Target, a PqqD family protein from Bacteroidales: MRIRKGFVLRKICGEWVIEGEGLEQIDFNKLVILNTSAAYLWEQVEEKEFSVEQLADLLIKRYGIARELAVRDAASLCEQWVKVGLVE

Starting nanobody, numbered sequentially along the chain: EVQLVESGGGLVQPGGSLRLSCTASGMIEDDYDLGWYRQAPGNQRELAATISSGGSTNYADSVKGRFTISRDKNTVYLQMNSLKPEDTAVYYCHLAEFFPSIKAVHYWGQGTQVTVSS

Backbone model:
Amino acid sequence: MRIRKGFVLRKICGEWVIEGEGLEQIDFNKLVILNTSAAYLWEQVEEKEFSVEQLADLLIKRYGIARELAVRDAASLCEQWVKVGLVE
Amino acid sequence: EVQLVESGGGLVQPGGSLRLSCTASGMIEDDYDLGWYRQAPGNQRELAATISSGGSTNYADSVKGRFTISRDKNTVYLQMNSLKPEDTAVYYCHLAEFFPSIKAVHYWGQGTQVTVSS
């Protein structure tokens, strides 16, 4: 899977904000806020193809968590990134 | 995709009242907050009132005691009393949908104009 083109992560007023597709029509009508770990993963896989396993490996490396937790969290994050339209 | 449909804006004299309503649809999660933002010409969009899924409310200081937010499931209302010319703005329905593995997605409607003028 891959982050859809045109999405950009920015830090605005202490929040990690995604600006992106739809910016020309309704960009002010939808705002996605990422938590710190989601923002880290976004920056690591921006402009790349990635898998749930690659996200899990990044979480383990960054946060030192158990693999089972990392895979569960990465899978949940990917599912939600699909549902909110961030990835293809 | 979340959709927000506002209604109830209009022209009213100072001291008058208006009731805004908004119906939300397309949410993925059951836990979401509803609210109202407003934007006067030349100003940034600002919070007016919010209500959580549990019924906890929050108001901007400028509207406390005059505005009452209420909620019936996916429909949010803003009762605006004792309206002043400074309340003139576009009022946007707002939804914050919370996700366990990201933080939140915020949505705003297309807005409804409220004009307070004699």

All structures and binding verdicts here came from computed predictions of the interface, and none was checked by experiment.

## Mutant 1

The binder swaps p.Ile28Val/p.Ala104Pro changed a CDR1 residue resting against target Lys83 and a CDR3 residue whose backbone hydrogen-bonded to that of target Ile33. The result was a far poorer predicted binder, so the starting design remained the parent sequence. No reliable binding mode emerged. Proline lacks an amide hydrogen and restricts the backbone, so it may have disrupted the pairing with Ile33, although it was not tested alone.

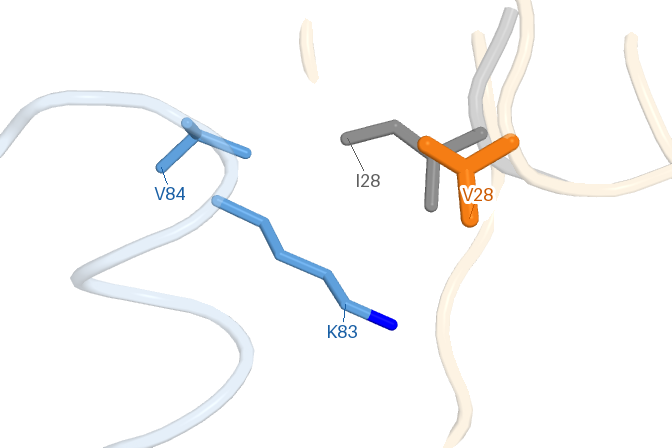
The p.Ile28Val swap, overlaid on the parent pose near target Lys83 and Val84, with the old side chain gray, the new one orange and target residues blue. These views use one predicted model apiece and draw its polar contacts as dashes; the discussion ignores those that don't recur across predictions.

## Mutant 2

In p.Ile28Ser/p.Ile102Val/p.Val105Ile, the neighbor of target Lys83 changed along with two hydrophobic CDR3 residues. Ile102 had touched target Leu34, Trp81 and Val84, and Val105 had touched target Lys30, Val32 and Val84. This mutant was a much poorer predicted binder and could not be placed with confidence. Shortening one side chain while enlarging another may have spoiled the fit to this largely nonpolar surface.

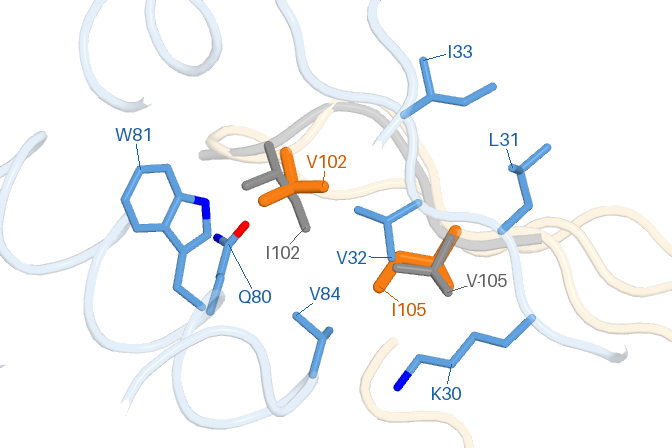
The p.Ile102Val/p.Val105Ile swaps beside target Lys30, Val32, Trp81 and Val84.

## Mutant 3

The swaps p.Ser101Ala/p.Ile102Leu/p.His106Arg all lay in CDR3. Ser101 had hydrogen-bonded to target Ser76 and Gln80 and touched Leu77. Ile102 had sat against target Leu34, Trp81 and Val84, while His106 had paired with the backbone of target Leu31. A better predicted binder resulted, and it became the parent sequence.

Ala101 gave up the hydrogen bond to Ser76 but kept its packing and added a backbone hydrogen bond to target Asn35. Leu102 lay against target Leu34, Gln80 and Val84, with backbone hydrogen bonds to Asn35 and Gln80. Arg106 retained the Leu31 pairing and reached target Ile33. Firmer anchoring at Asn35 plausibly helped, but no single swap could be credited.

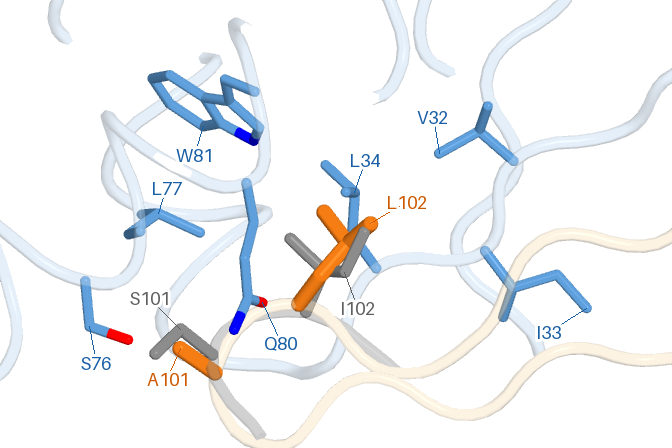
The p.Ser101Ala/p.Ile102Leu swaps with target Leu34, Ser76, Leu77, Gln80 and Trp81.

## Mutant 4

Before p.Phe99Asp/p.Lys103Tyr, CDR3 residue Phe99 covered target Gln80 and Val84, while Lys103 formed a salt bridge with target Glu15 and lay along Ile33, Leu34 and Asn35. The pair made a far poorer predicted binder, with no dependable pose. Likely costs included putting a carboxylate beside nonpolar Val84 and removing the positive charge opposite Glu15.

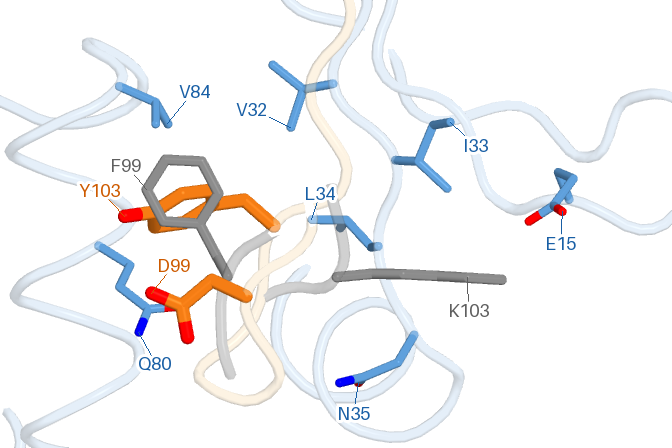
The p.Phe99Asp/p.Lys103Tyr swaps on the parent pose, with target Glu15, Ile33, Gln80 and Val84.

## Mutant 5

The CDR3 swaps p.Ala101Met/p.Lys103His/p.Tyr107His replaced the alanine against target Ser76 and Leu77, the lysine paired with target Glu15, and the tyrosine on target Lys30. As a predicted binder, this mutant was much poorer, and its placement was uncertain. Methionine may have crowded the target helix, and histidine, shorter than lysine and mostly neutral, would be unlikely to preserve the salt bridge.

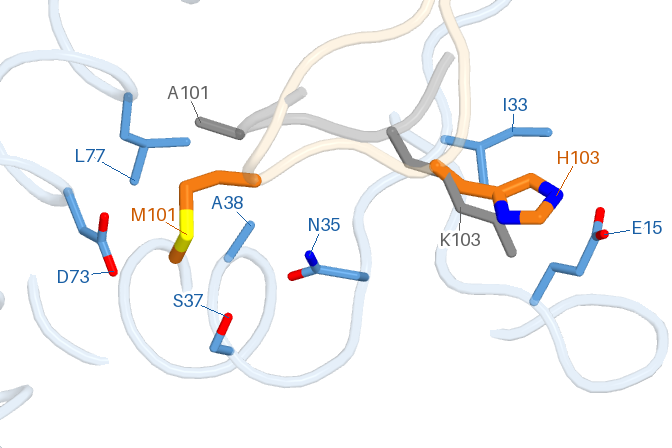
The p.Ala101Met/p.Lys103His swaps near target Glu15, Ile33, Asn35 and Leu77.

## Mutant 6

With p.Ile28Tyr/p.Pro100Leu, the binder changed at its CDR1 contact with target Lys83 and at a CDR3 proline that only grazed target Gln80. It was a far poorer predicted binder and yielded no trustworthy complex. These modest contacts did not explain so large a drop, though the proline may have helped shape the loop.

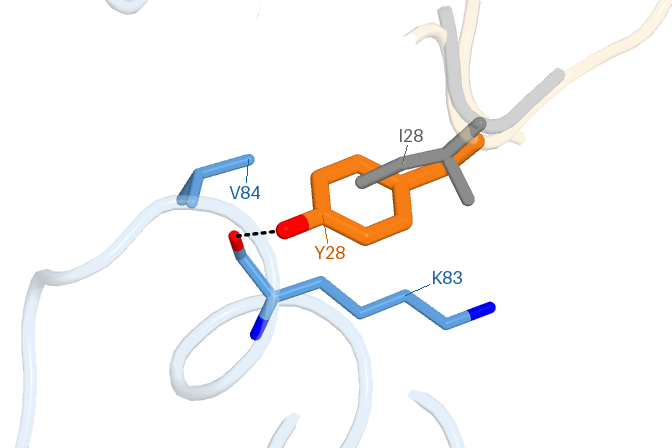
The p.Ile28Tyr swap next to target Lys83 and Val84.

## Mutant 7

Adjacent CDR3 residues changed in p.Lys103Leu/p.Ala104Met. Lys103 had supplied the charge facing target Glu15, and Ala104 had bonded to the main chain of target Ile33. The mutant proved a much poorer predicted binder, without a credible docking arrangement. Leucine cannot form a salt bridge, which offered one explanation, and methionine's bulk beside the target strand offered another.

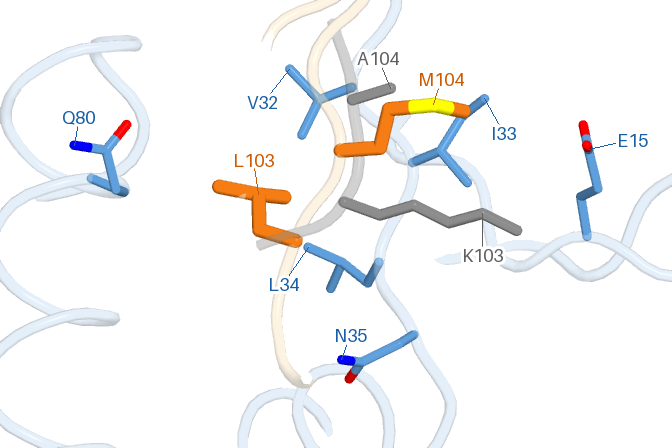
The p.Lys103Leu/p.Ala104Met swaps alongside target Glu15, Ile33, Leu34 and Asn35.

## Mutant 8

The swaps p.Lys103Glu/p.Val105Met/p.Tyr107Glu affected the binder's partner for target Glu15 and two residues touching target Lys30, with Val105 also meeting Val32 and Val84. They produced a far poorer predicted binder whose contacts could not be assigned. Glu103 would have faced a like charge at Glu15, so repulsion probably contributed, perhaps with disturbed packing around Lys30.

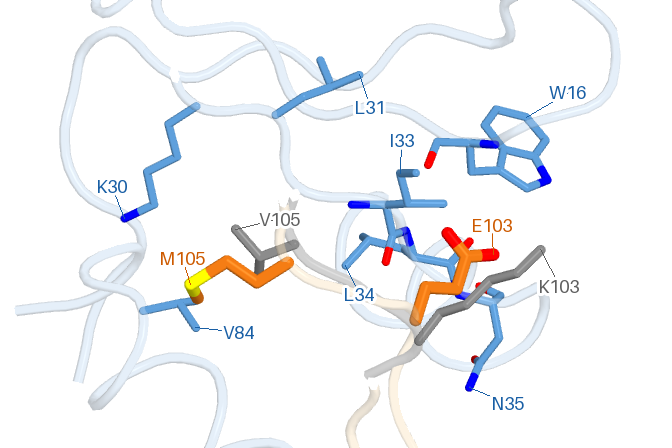
The p.Lys103Glu/p.Val105Met swaps overlaid on the parent pose, near target Lys30, Ile33, Leu34 and Val84.

## Mutant 9

In p.Leu102Ala/p.Val105Thr/p.Tyr107Asn, three CDR3 side chains became smaller or more polar. Leu102 had contacted target Leu34, Gln80 and Val84, Val105 had met target Lys30, Val32 and Val84, and Tyr107 had leaned on Lys30. This was a much poorer predicted binder, with no settled orientation on the target. The combined loss of nonpolar surface was the likely cause.

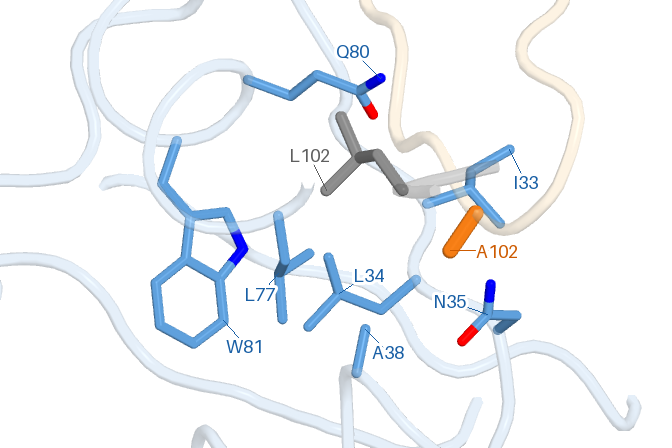
The p.Leu102Ala swap on the parent pose, among target Leu34, Asn35, Gln80 and Trp81.

## Mutant 10

The pair p.Ala101Ser/p.Arg106Lys restored the binder's serine beside target Ser76 and Leu77 and exchanged the basic residue contacting target Leu31 and Ile33. The mutant was a poorer predicted binder, and the parent sequence stood.

Ser101 regained its hydrogen bond to Ser76 while keeping the backbone bonds to target Asn35 and Gln80, and Lys106 made the same contacts as arginine. Elsewhere, binder Glu29 gained a salt bridge to target Lys83, and binder Glu1 lost its packing against target Lys30. These shifts did not clearly explain the decline, but showed that added polar contacts need not improve a prediction.

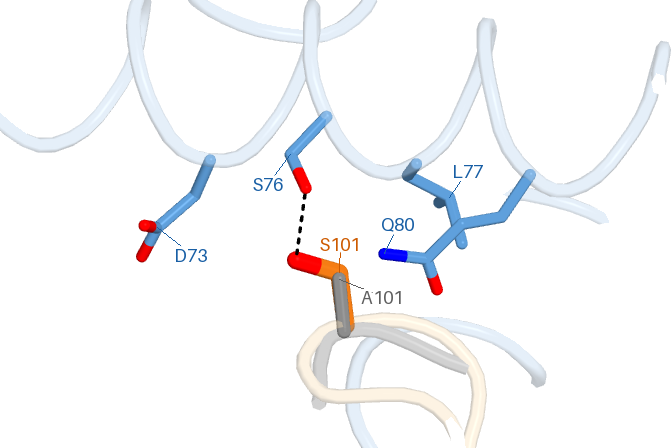
The p.Ala101Ser swap with target Asp73, Ser76, Leu77 and Gln80.

## Mutant 11

The swaps p.Ile28Arg/p.Arg106Ser replaced the CDR1 isoleucine beside target Lys83 and the CDR3 arginine that bonded to target Leu31 and lay over Ile33. A far poorer predicted binder came out, lacking a reliable pose. Arg28 may have been repelled by Lys83, while serine offered little side chain to cover Ile33.

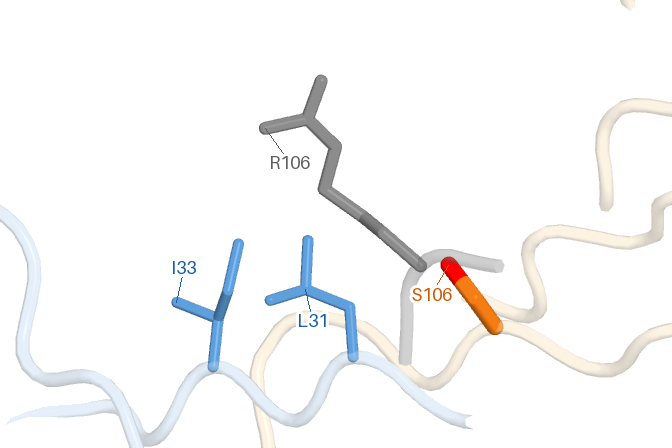
The p.Arg106Ser swap beside target Leu31 and Ile33.

## Mutant 12

In p.Ala96Glu/p.Phe99Trp, both within CDR3, the old alanine had no lasting target contact and the phenylalanine had rested on target Gln80 and Val84. This mutant was a better predicted binder, and both swaps entered the parent sequence. Trp99 kept those contacts and extended to target Lys83, whereas Glu96 found no steady partner. The larger ring probably covered the helix more fully, although an indirect contribution from Glu96 could not be excluded.

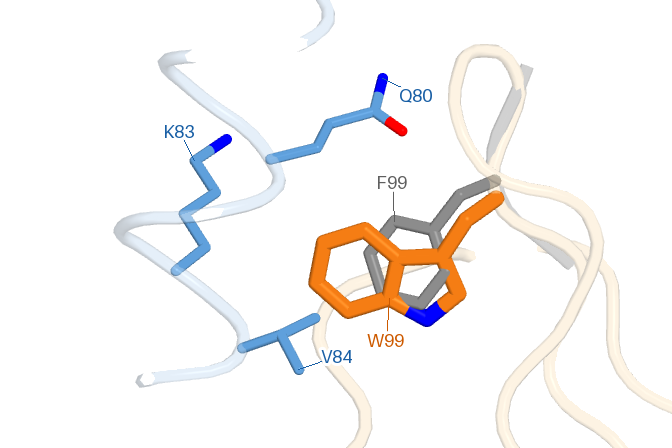
The p.Phe99Trp swap against target Gln80, Lys83 and Val84.

## Mutant 13

The swaps p.Ala101Gly/p.Lys103Arg removed the binder methyl group facing target Ser76 and Leu77 and reshaped the cation paired with target Glu15. Together they gave a much poorer predicted binder with no well-defined complex. Glycine may have loosened the loop, or arginine may have fitted badly along the target strand. Keeping the charge was not enough in this combination.

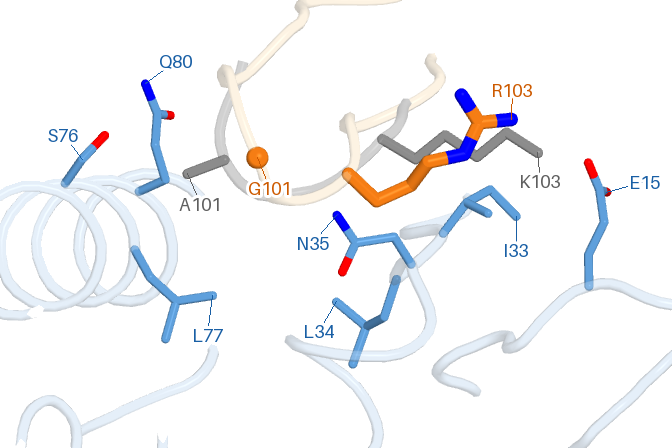
The p.Ala101Gly/p.Lys103Arg swaps with target Glu15, Ile33, Ser76 and Leu77.

## Mutant 14

Both binder residues replaced in p.Ala101His/p.Leu102Ile had made backbone hydrogen bonds to target Asn35 and Gln80. Ala101 also touched target Ser76 and Leu77, and Leu102 touched Leu34 and Gln80. The mutant was a far poorer predicted binder and could not be positioned reliably. Because the starting design had accommodated Ile102, crowding by the histidine ring was the more likely cause.

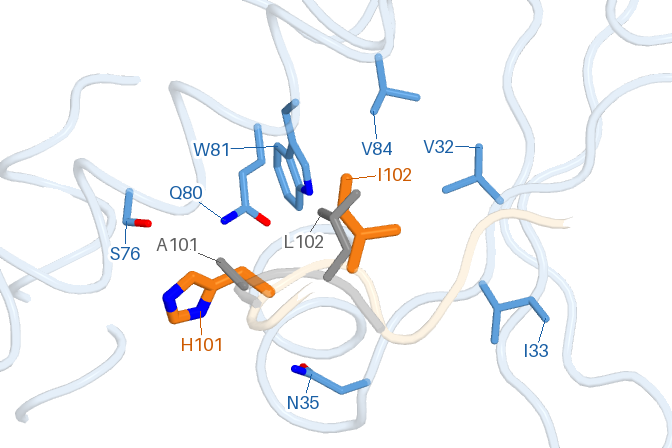
The p.Ala101His/p.Leu102Ile swaps near target Asn35, Ser76, Gln80 and Trp81.

## Mutant 15

The same binder residues, anchored to target Asn35 and Gln80, changed in p.Ala101Ile/p.Leu102Met. Compared with the parent sequence, this was a much poorer predicted binder. Ile101 kept its contacts with target Asn35 and Leu77 but lost those with Ser76 and Gln80. Met102 touched target Val32, Leu34, Gln80 and Val84, yet no longer bonded to Asn35. Bulk at position 101 may have displaced the loop, at a cost that methionine's broader packing did not repay.

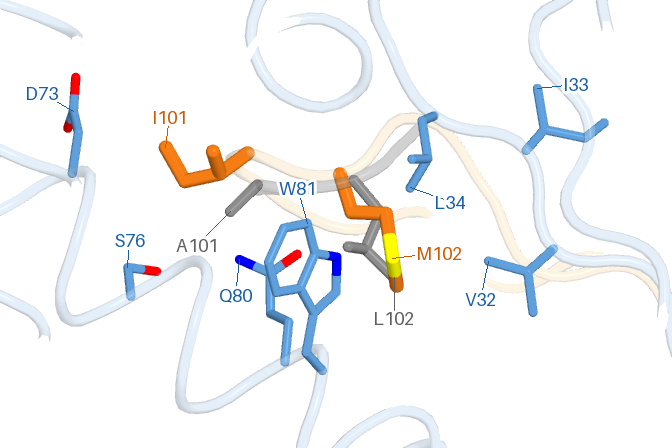
The p.Ala101Ile/p.Leu102Met swaps among target Val32, Leu34, Ser76 and Gln80.

## Mutant 16

The CDR1 swaps p.Ile28Asp/p.Glu29Gln replaced the isoleucine against target Lys83 and a glutamate with no persistent target contact. The outcome was a better predicted binder, carried forward as the parent sequence. Neither new residue touched the target consistently, so the contacts left the gain unexplained. Moving the negative charge may have suited nearby Lys83, and the isoleucine's packing was evidently dispensable here.

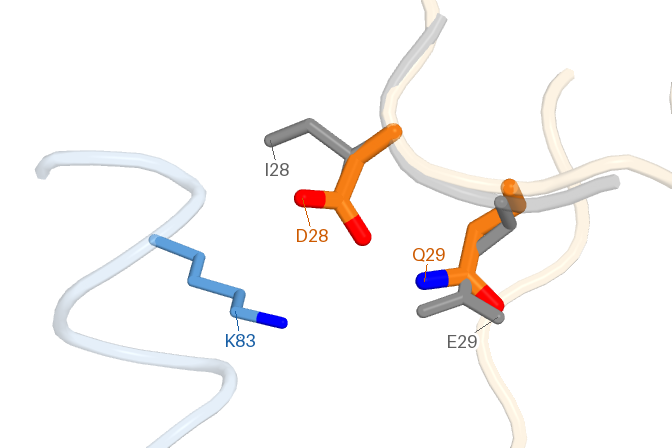
The p.Ile28Asp/p.Glu29Gln swaps with target Lys83.

## Mutant 17

Before p.Leu102Phe/p.Ala104Pro, binder Leu102 nestled among target Leu34, Gln80, Trp81 and Val84 and bonded to Asn35, while Ala104 touched target Ile33 and paired with its backbone. The swaps made a far poorer predicted binder, with no convincing pose, and were dropped. Phenylalanine may have been too large for the site, and proline, as in mutant 1, may have broken the backbone pairing.

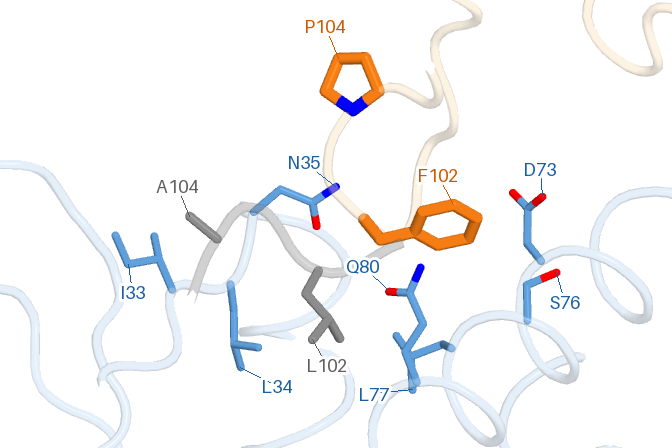
The p.Leu102Phe/p.Ala104Pro swaps beside target Ile33, Leu34, Asn35 and Gln80.

## What the predictions favored

Mutant 16 was the best design overall and a far better predicted binder than the starting nanobody, with a confidently modelled interface. It carried p.Ile28Asp/p.Glu29Gln/p.Ala96Glu/p.Phe99Trp/p.Ser101Ala/p.Ile102Leu/p.His106Arg.

Final sequence: EVQLVESGGGLVQPGGSLRLSCTASGMDQDDYDLGWYRQAPGNQRELAATISSGGSTNYADSVKGRFTISRDKNTVYLQMNSLKPEDTAVYYCHLEEFWPALKAVRYWGQGTQVTVSS

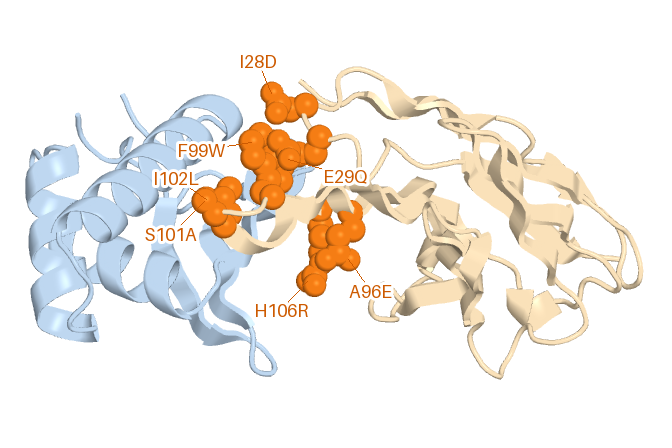
The whole final complex, with the target pale blue, the binder pale orange and side chains that differ from the start as orange spheres.

The predictions favored a CDR3 that ran along the target's strand while covering the neighboring helix. Binder Leu102, Lys103, Ala104, Arg106 and framework Trp108 paired backbone to backbone with target Asn35, Ile33, Leu31 and Asn29.

For packing, the preferred binder side chains were a large aromatic at 99 over target Gln80, Lys83 and Val84, a small alanine at 101 against target Ser76 and Leu77, and leucine at 102 between target Leu34 and the helix. Binder Val105 and Tyr107 covered target Lys30, with the valine also meeting Val32. Charge mirrored the target: binder Lys103 and Arg106 both formed salt bridges with target Glu15 in the final model, as framework Glu1 did with target Lys30. CDR1 needed no steady contact.

The predictions disfavored mutants with proline at binder position 104, glycine or bulky residues at 101, or replacements for Pro100, Lys103, Val105 or Tyr107. Since every mutant combined swaps, these cautions applied to combinations rather than to proven single effects. The favored designs all kept the backbone pairing, a lysine facing target Glu15 and close nonpolar packing against the helix.